# Matching charge and shape on a PepSY domain-containing protein

A surface that mixes oily patches with charges of both signs poses a difficult chemical problem. A binder must cover the nonpolar groups while placing each charged side chain near a partner, although a residue of like charge may lie just beside it. The site considered here, on a PepSY domain-containing protein from Comamonas, combined a helical stretch rich in leucine, alanine and threonine with strands bearing acidic and basic residues.

Target sequence: MQRTLSTTALALTLALASLSGSALASTADKIAAVQAARFDLAQAIQSAQSQHGLKVLKAEIDTKKKQPIYEVSGINAQGREIKLKFSALDAAKVMENKDDGAAEKKDTDRLAAAKIGINDAIATALKHTPGKAIDVDLDDHLGVLTYDVKILNAANTEVEVRVNAVEGNIHQ

Starting binder sequence: NEALERLAEKLIYYYERGLIGLGDLREVVIYALMIMRAEVEGDEKEEKRVMRKIESFARILAQKIARREAERNQ

Predicted complex (target, then binder):
Amino acid sequence: MQRTLSTTALALTLALASLSGSALASTADKIAAVQAARFDLAQAIQSAQSQHGLKVLKAEIDTKKKQPIYEVSGINAQGREIKLKFSALDAAKVMENKDDGAAEKKDTDRLAAAKIGINDAIATALKHTPGKAIDVDLDDHLGVLTYDVKILNAANTEVEVRVNAVEGNIHQ
Amino acid sequence: NEALERLAEKLIYYYERGLIGLGDLREVVIYALMIMRAEVEGDEKEEKRVMRKIESFARILAQKIARREAERNQ
């Protein structure tokens, strides 16, 4: 059924209200997490792939209760959406392994359409924009499938680099 | 609604000052279309996913604006 424009307006308003002061505080948390981490985002993803059999859809560094954590989400061989949390201080320390239910068709289709591996996309993004990768997700950006890689650059500012998930080039 | 008008005024202000570009405005339009599509389809997980993308975009845009403002005052 058709929805009113007020729902869209609310969503955009709430998101863009973050243009106030809270955006800088959130980046400070990410900087602290990256500085404390003893392995990088790509290594967390590789652990999820090799140790848990996940086809990874997204991963990010997070700070929960002052601990740096990698959160990695993907789909296992049984078609289940799995969320893993690793200590960013010890890749062998799995802090959470949650089954979030049956995988959605959109996510299965995105994974099937991607021809570039997620860690290859991170490497491509870091070659383009040097720094530390803090987030990656497989995104359908109105018909273009991309890996959206967020990087803390040398100036400790957040930059997003999109890598075409089929062709492997930078998308702009 | 007044919040959308305020947003539009802010975006135009930043654009006219060279603090954001047409690519940034294009992204606002794309995210608006993506959230509208998710709402029409009743896809709550996609709505949440797109909201997180909007929040991330807004954060990065704020950092870009702040950096460019500082550079212009040098």

The binder was a 74-residue minibinder with three helices. Each trial made substitutions in the baseline, meaning the best design up to that point, and was compared with it. All structures and outcomes below were computed and remain unverified by experiment.

## Trial 1: R to L at position 37 and R to K at position 52

Together, these substitutions made predicted binding much weaker. In the baseline, binder R37 in helix 2 had only grazed target L142, while R52 in helix 3 lay near the like charge of target K58. The variant could not be placed reliably on the target. Neither arginine had made an obviously valuable contact, so the loss was unexplained and could not be assigned to either substitution.

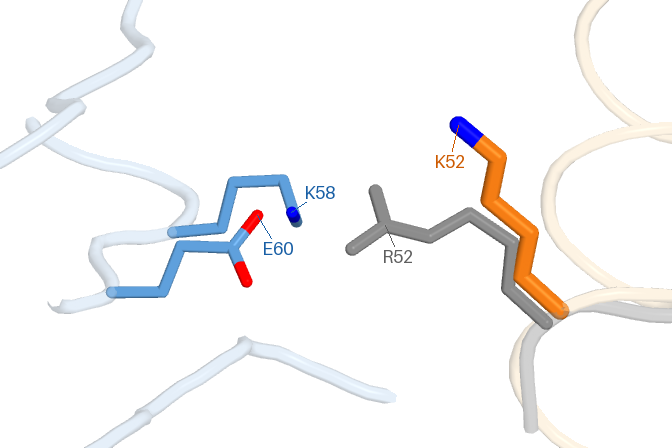
R to K at position 52, overlaid on the earlier pose near target K58 and E60, with the old side chain gray, the new one orange and target residues blue. In every panel, a dashed line is a polar contact in that particular model; the description keeps to bonds found in a majority of the models.

## Trial 2: Y to E at position 31

Following this substitution, the binder was predicted to bind far more weakly. Y31, in helix 2, had rested against target H141 and formed a hydrogen bond with R162. Glutamate could in principle pair with that arginine, but no dependable complex emerged. The ring probably supplied shape and reach that a smaller, charged side chain could not replace.

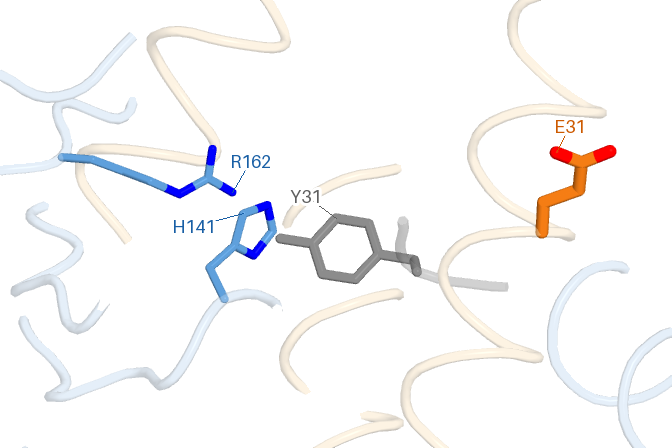
Y to E at position 31, overlaid on the earlier pose near target H141 and R162.

## Trial 3: R to E at position 49

The predicted effect of this charge reversal was strongly detrimental. R49, in helix 3, had formed a salt bridge with target D139 despite lying close to R110. E49 paired with target K58 and K106 instead. Elsewhere, binder E27 and I30 lost contact with H141, and E41 lost its bridge to K106. The new ion pairs apparently did not compensate for removing a positive charge from beside the target's acidic strand.

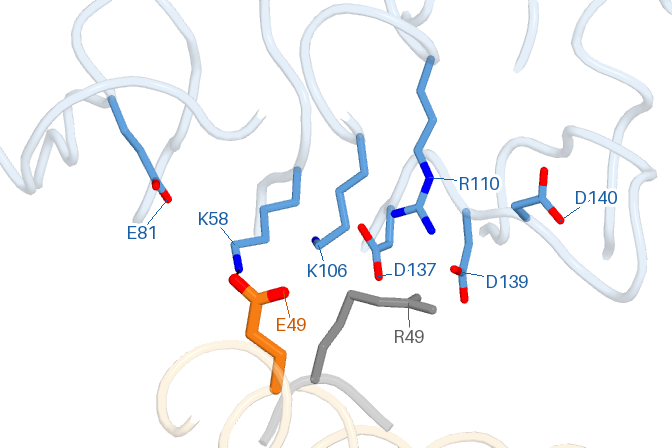
R to E at position 49, with target residues including K58, K106, R110 and D139.

## Trial 4: E to M at position 39 and S to N at position 56

These changes decreased the binder's predicted affinity. E39, in helix 2, had touched target T7 and formed hydrogen bonds with T8, including its backbone. Methionine lay against T4 and T7 but gave up those bonds. In helix 3, N56 kept the serine's hydrogen bond to target K150 and added close contact with it. The lost bonding at position 39 was the more evident cost, although the substitutions were not tested separately.

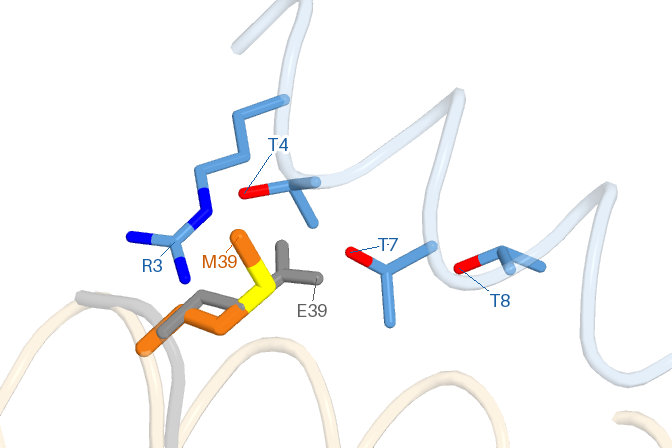
E to M at position 39, with target R3, T4, T7 and T8.

## Trial 5: E to D at position 46 and A to G at position 58

This pair made predicted binding weaker. Both positions lay in helix 3. Shortening E46 moved its salt bridge from target R110 to K106. A58 had nestled against target L16, whereas glycine only brushed S18 and L19. Binder Y31 also lost contact with H141. Glycine removes a methyl group and tends to destabilize helices, which could account for the result, but the aspartate may have contributed too.

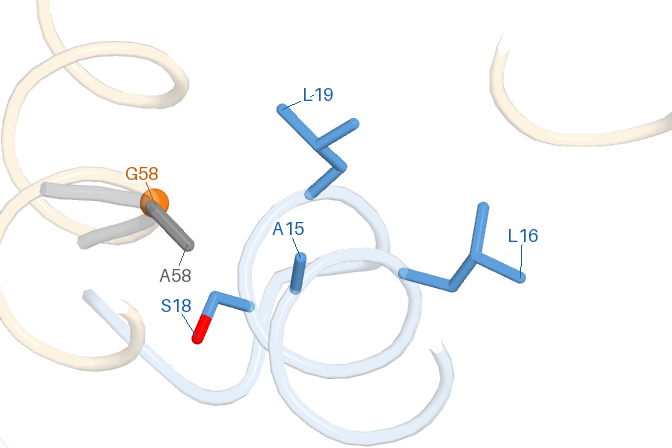
A to G at position 58, with target A15, L16, S18 and L19.

## Trial 6: E to D at position 27

Following this substitution, the binder was predicted to bind more strongly, and the variant became the baseline. In helix 2, D27 kept the glutamate's salt bridge to target R162 but lost its hydrogen bond to H141. Binder K10 gained contact with L16 and K53 gained a bridge to D139, while I30 lost H141 and E41 lost K106.

The shorter side chain may have held the ion pair with less conformational freedom to surrender. The contacts alone did not explain the gain, since the K53 bridge to D139 had also appeared in the unsuccessful trials 3 and 5.

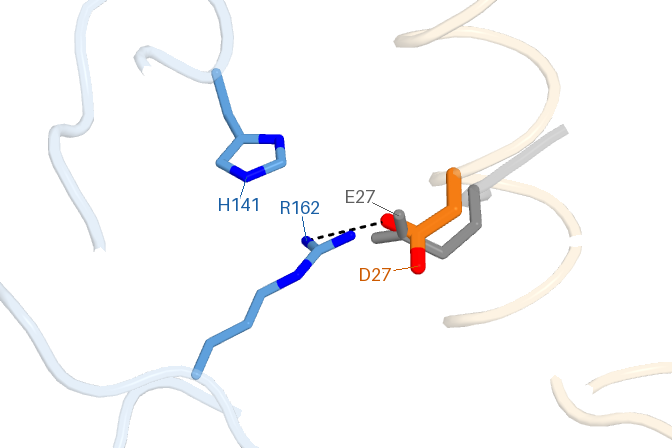
E to D at position 27, with target H141 and R162.

## Trial 7: D to M at position 27 and K to H at position 53

The combined effect on predicted binding was severely detrimental, and the variant had no reliable pose. Methionine removed the charge with which D27 had engaged target R162. K53, in helix 3, had bridged to target D137, D139 and D148, though it also lay near K150. Histidine is shorter and mostly uncharged at neutral pH, making it a poor substitute in such an acidic cluster. Either loss might have been sufficient.

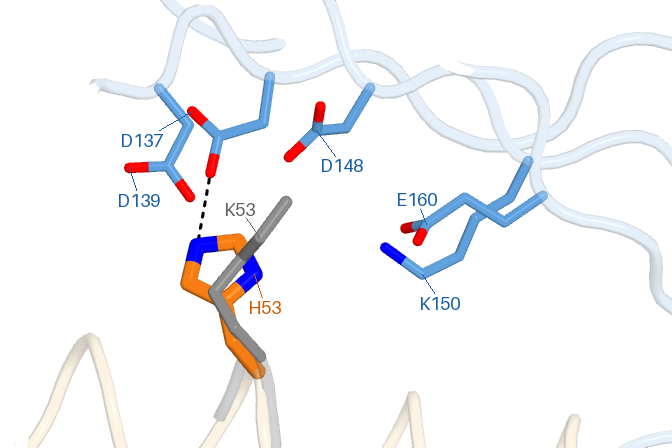
K to H at position 53, with target D137, D139, D148, K150 and E160.

## Trial 8: S to E at position 56

This change decreased the binder's predicted affinity. The serine's hydrogen bond to target K150 became a salt bridge, but the new carboxylate also approached target D135. Binder I60 lost contact with E158, and E39 with T4. Repulsion from the neighboring acid, or adjustment around the larger side chain, may have outweighed the new ion pair.

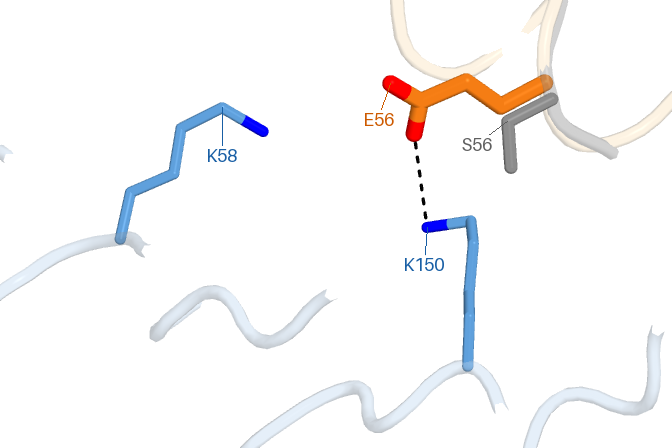
S to E at position 56, with target K58 and K150.

## Trial 9: E to I at position 46

This substitution made predicted binding much weaker. E46 had formed a salt bridge with target R110, and with isoleucine in its place the complex could not be modelled with confidence. A branched hydrocarbon offers nothing to the charges of R110 or nearby K106, which suggested that this position needed an acid.

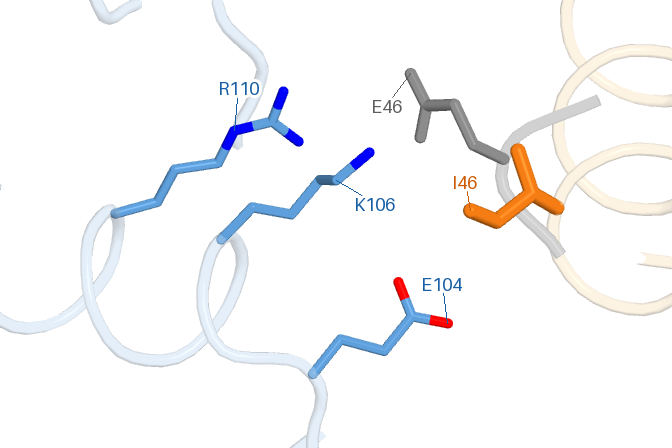
E to I at position 46, with target E104, K106 and R110.

## Trial 10: R to K at position 26

Following this substitution, the binder was predicted to bind about as strongly as before, and R26 was retained. The arginine, in helix 2, had sat near the like charge of target R162. Lysine moved clear of it and made only glancing contact with Q172. That proximity had apparently cost little.

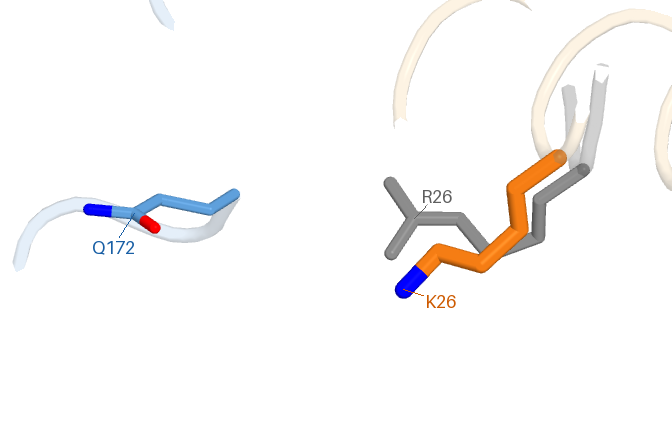
R to K at position 26, with target Q172.

## Trial 11: R to E at position 59 and Q to E at position 63

The predicted effect of these helix 3 substitutions was detrimental. R59 had lain against target A23 and formed a salt bridge with E158, while also approaching K30. E59 only skimmed A23 and K30. E63 kept the glutamine's hydrogen bond to target T27, but exchanged a bond to the E158 backbone for proximity to that residue's negative charge. Both changes plausibly worsened the match to E158, and their contributions could not be separated.

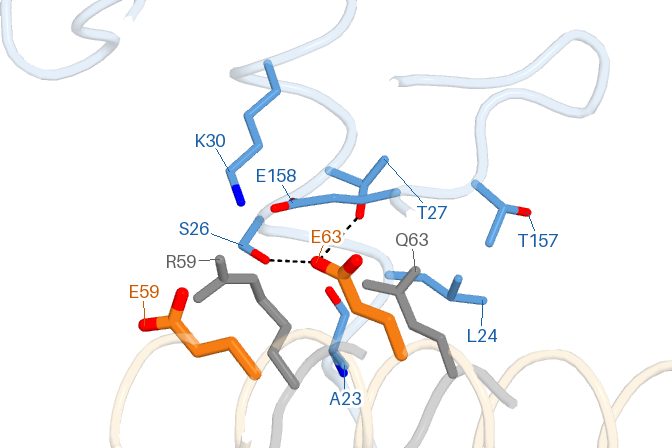
R to E at position 59 and Q to E at position 63, with target residues including A23, T27, K30 and E158.

## Trial 12: D to N at position 27 and I to E at position 60

These changes sharply decreased predicted affinity and left no trustworthy pose. Asparagine preserved the size of D27 but not the charge that paired with target R162. I60, in helix 3, had fitted against target K150 and E158, whose side chains have nonpolar stems. Glutamate there would put a like charge beside E158. As in trial 7, a neutral residue at position 27 accompanied a large loss, but a second substitution again obscured the cause.

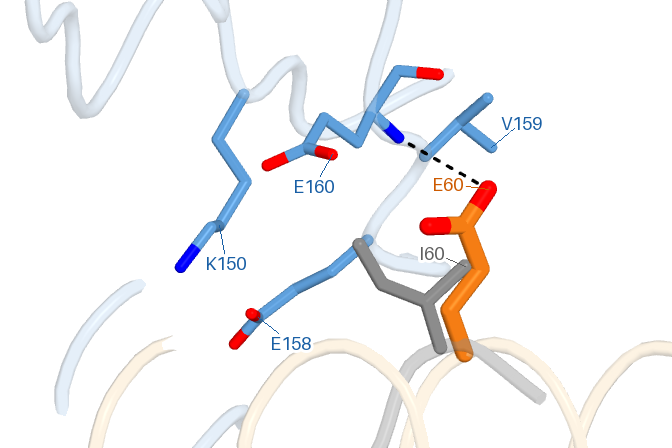
I to E at position 60, with target K150, E158, V159 and E160.

## Trial 13: M to R at position 34 and A to E at position 66

This pair made predicted binding stronger, and both substitutions entered the baseline. M34, in helix 2, had rested against target L142. Arginine kept that contact and added a salt bridge to D139 and a hydrogen bond to H141, despite approaching R110. In helix 3, A66 had made no consistent contact, and E66 only grazed target L24. Binder S56 lost its hydrogen bond to K150. The contacts pointed to R34 as the likelier source of the gain, although a contribution from E66 remained possible.

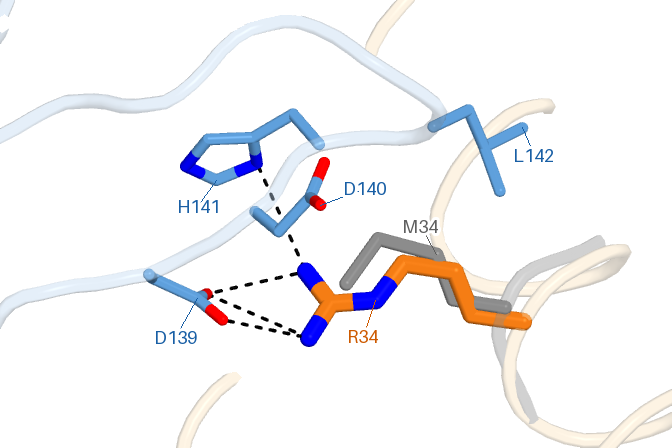
M to R at position 34, with target D139, D140, H141 and L142.

## Trial 14: I to V at position 35 and E to R at position 47

Following these substitutions, predicted binding was essentially unchanged, and neither was kept. V35, in helix 2, lay against target T8 as isoleucine had. In helix 3, E47 had made only slight contact with target T7, and arginine found no lasting partner. The neutral result was consistent with preserved packing and a charge reversal at the edge of the interface.

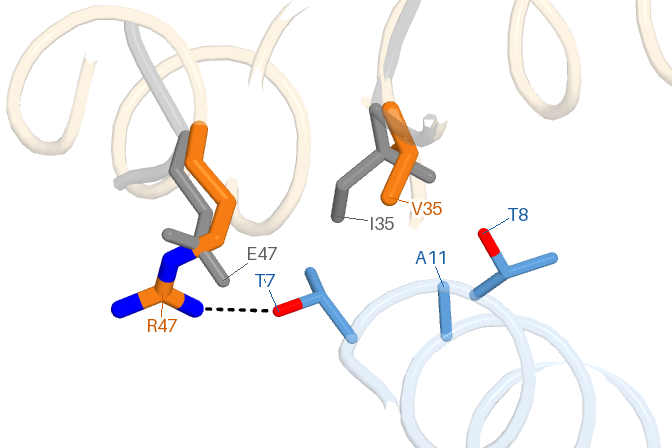
I to V at position 35 and E to R at position 47, with target T7, T8 and A11.

## Trial 15: R to K at position 34

The predicted effect of this substitution was detrimental, so R34 stayed. Lysine kept the salt bridge to target D139 and formed a hydrogen bond with the D140 backbone, but lost the contacts with H141 and L142. Binder Y31 also lost its bond to R162, and L33 its contact with L142, although S56 regained its bond to K150. Positive charge alone therefore seemed insufficient. Arginine's greater reach and broad guanidinium group probably let it serve several neighbors at once.

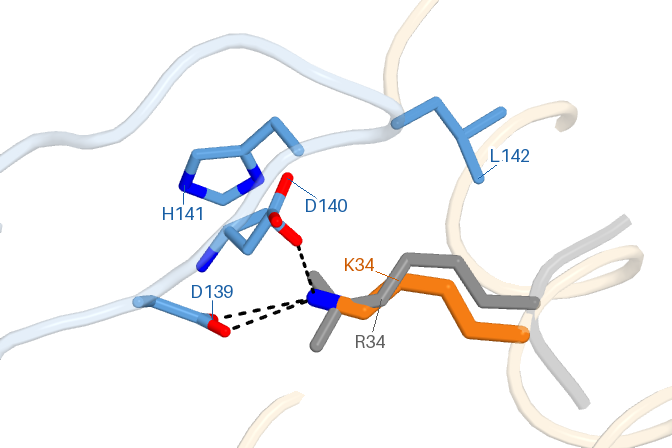
R to K at position 34, with target D139, D140, H141 and L142.

## The final design

The best design came from trial 13. It carried E to D at position 27, M to R at position 34 and A to E at position 66. Its interface was modelled with confidence, and its predicted binding was much stronger than that of the starting binder.

Final binder sequence: NEALERLAEKLIYYYERGLIGLGDLRDVVIYALRIMRAEVEGDEKEEKRVMRKIESFARILAQKIERREAERNQ

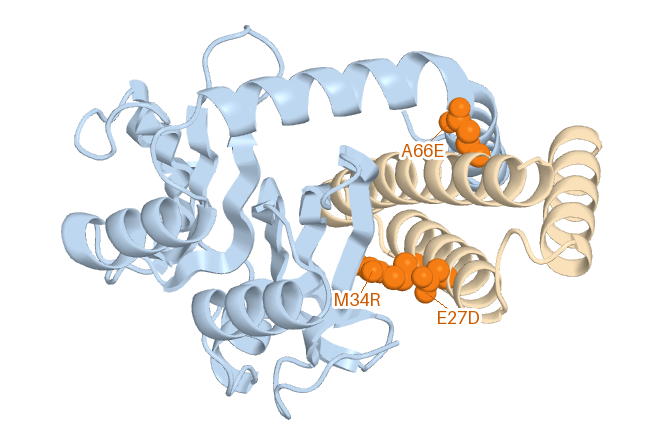
The final complex, with the target pale blue, the binder pale orange and side chains that differ from the start shown as orange spheres.

## What the target wanted from a binder

The predictions favored positive charge facing the target's acidic strands. Binder R34, R49 and K53 converged on target D139, and arginine outperformed lysine at position 34. Facing the basic residues, they favored a short acid at position 27, with Y31 beside it, for target R162, and glutamate at position 46 for the region around K106 and R110. Serine was preferred to glutamate at position 56. Evidence from paired substitutions supported keeping R59, I60 and Q63 around target E158, E39 by the target's threonines, and alanine at position 58.

Nonpolar contacts completed the modelled interface, though most went untested. Binder L7, M51, I54 and A62 met the target's leucine- and alanine-rich helix, while I30 and L33 covered L142.

The predictions argued against removing established charge pairs, replacing the ring at position 31 with an acid, and adding acids beside the target's own. They also cautioned against judging a substitution by its salt bridges alone, since E49 and E56 each formed new ones and still weakened predicted binding.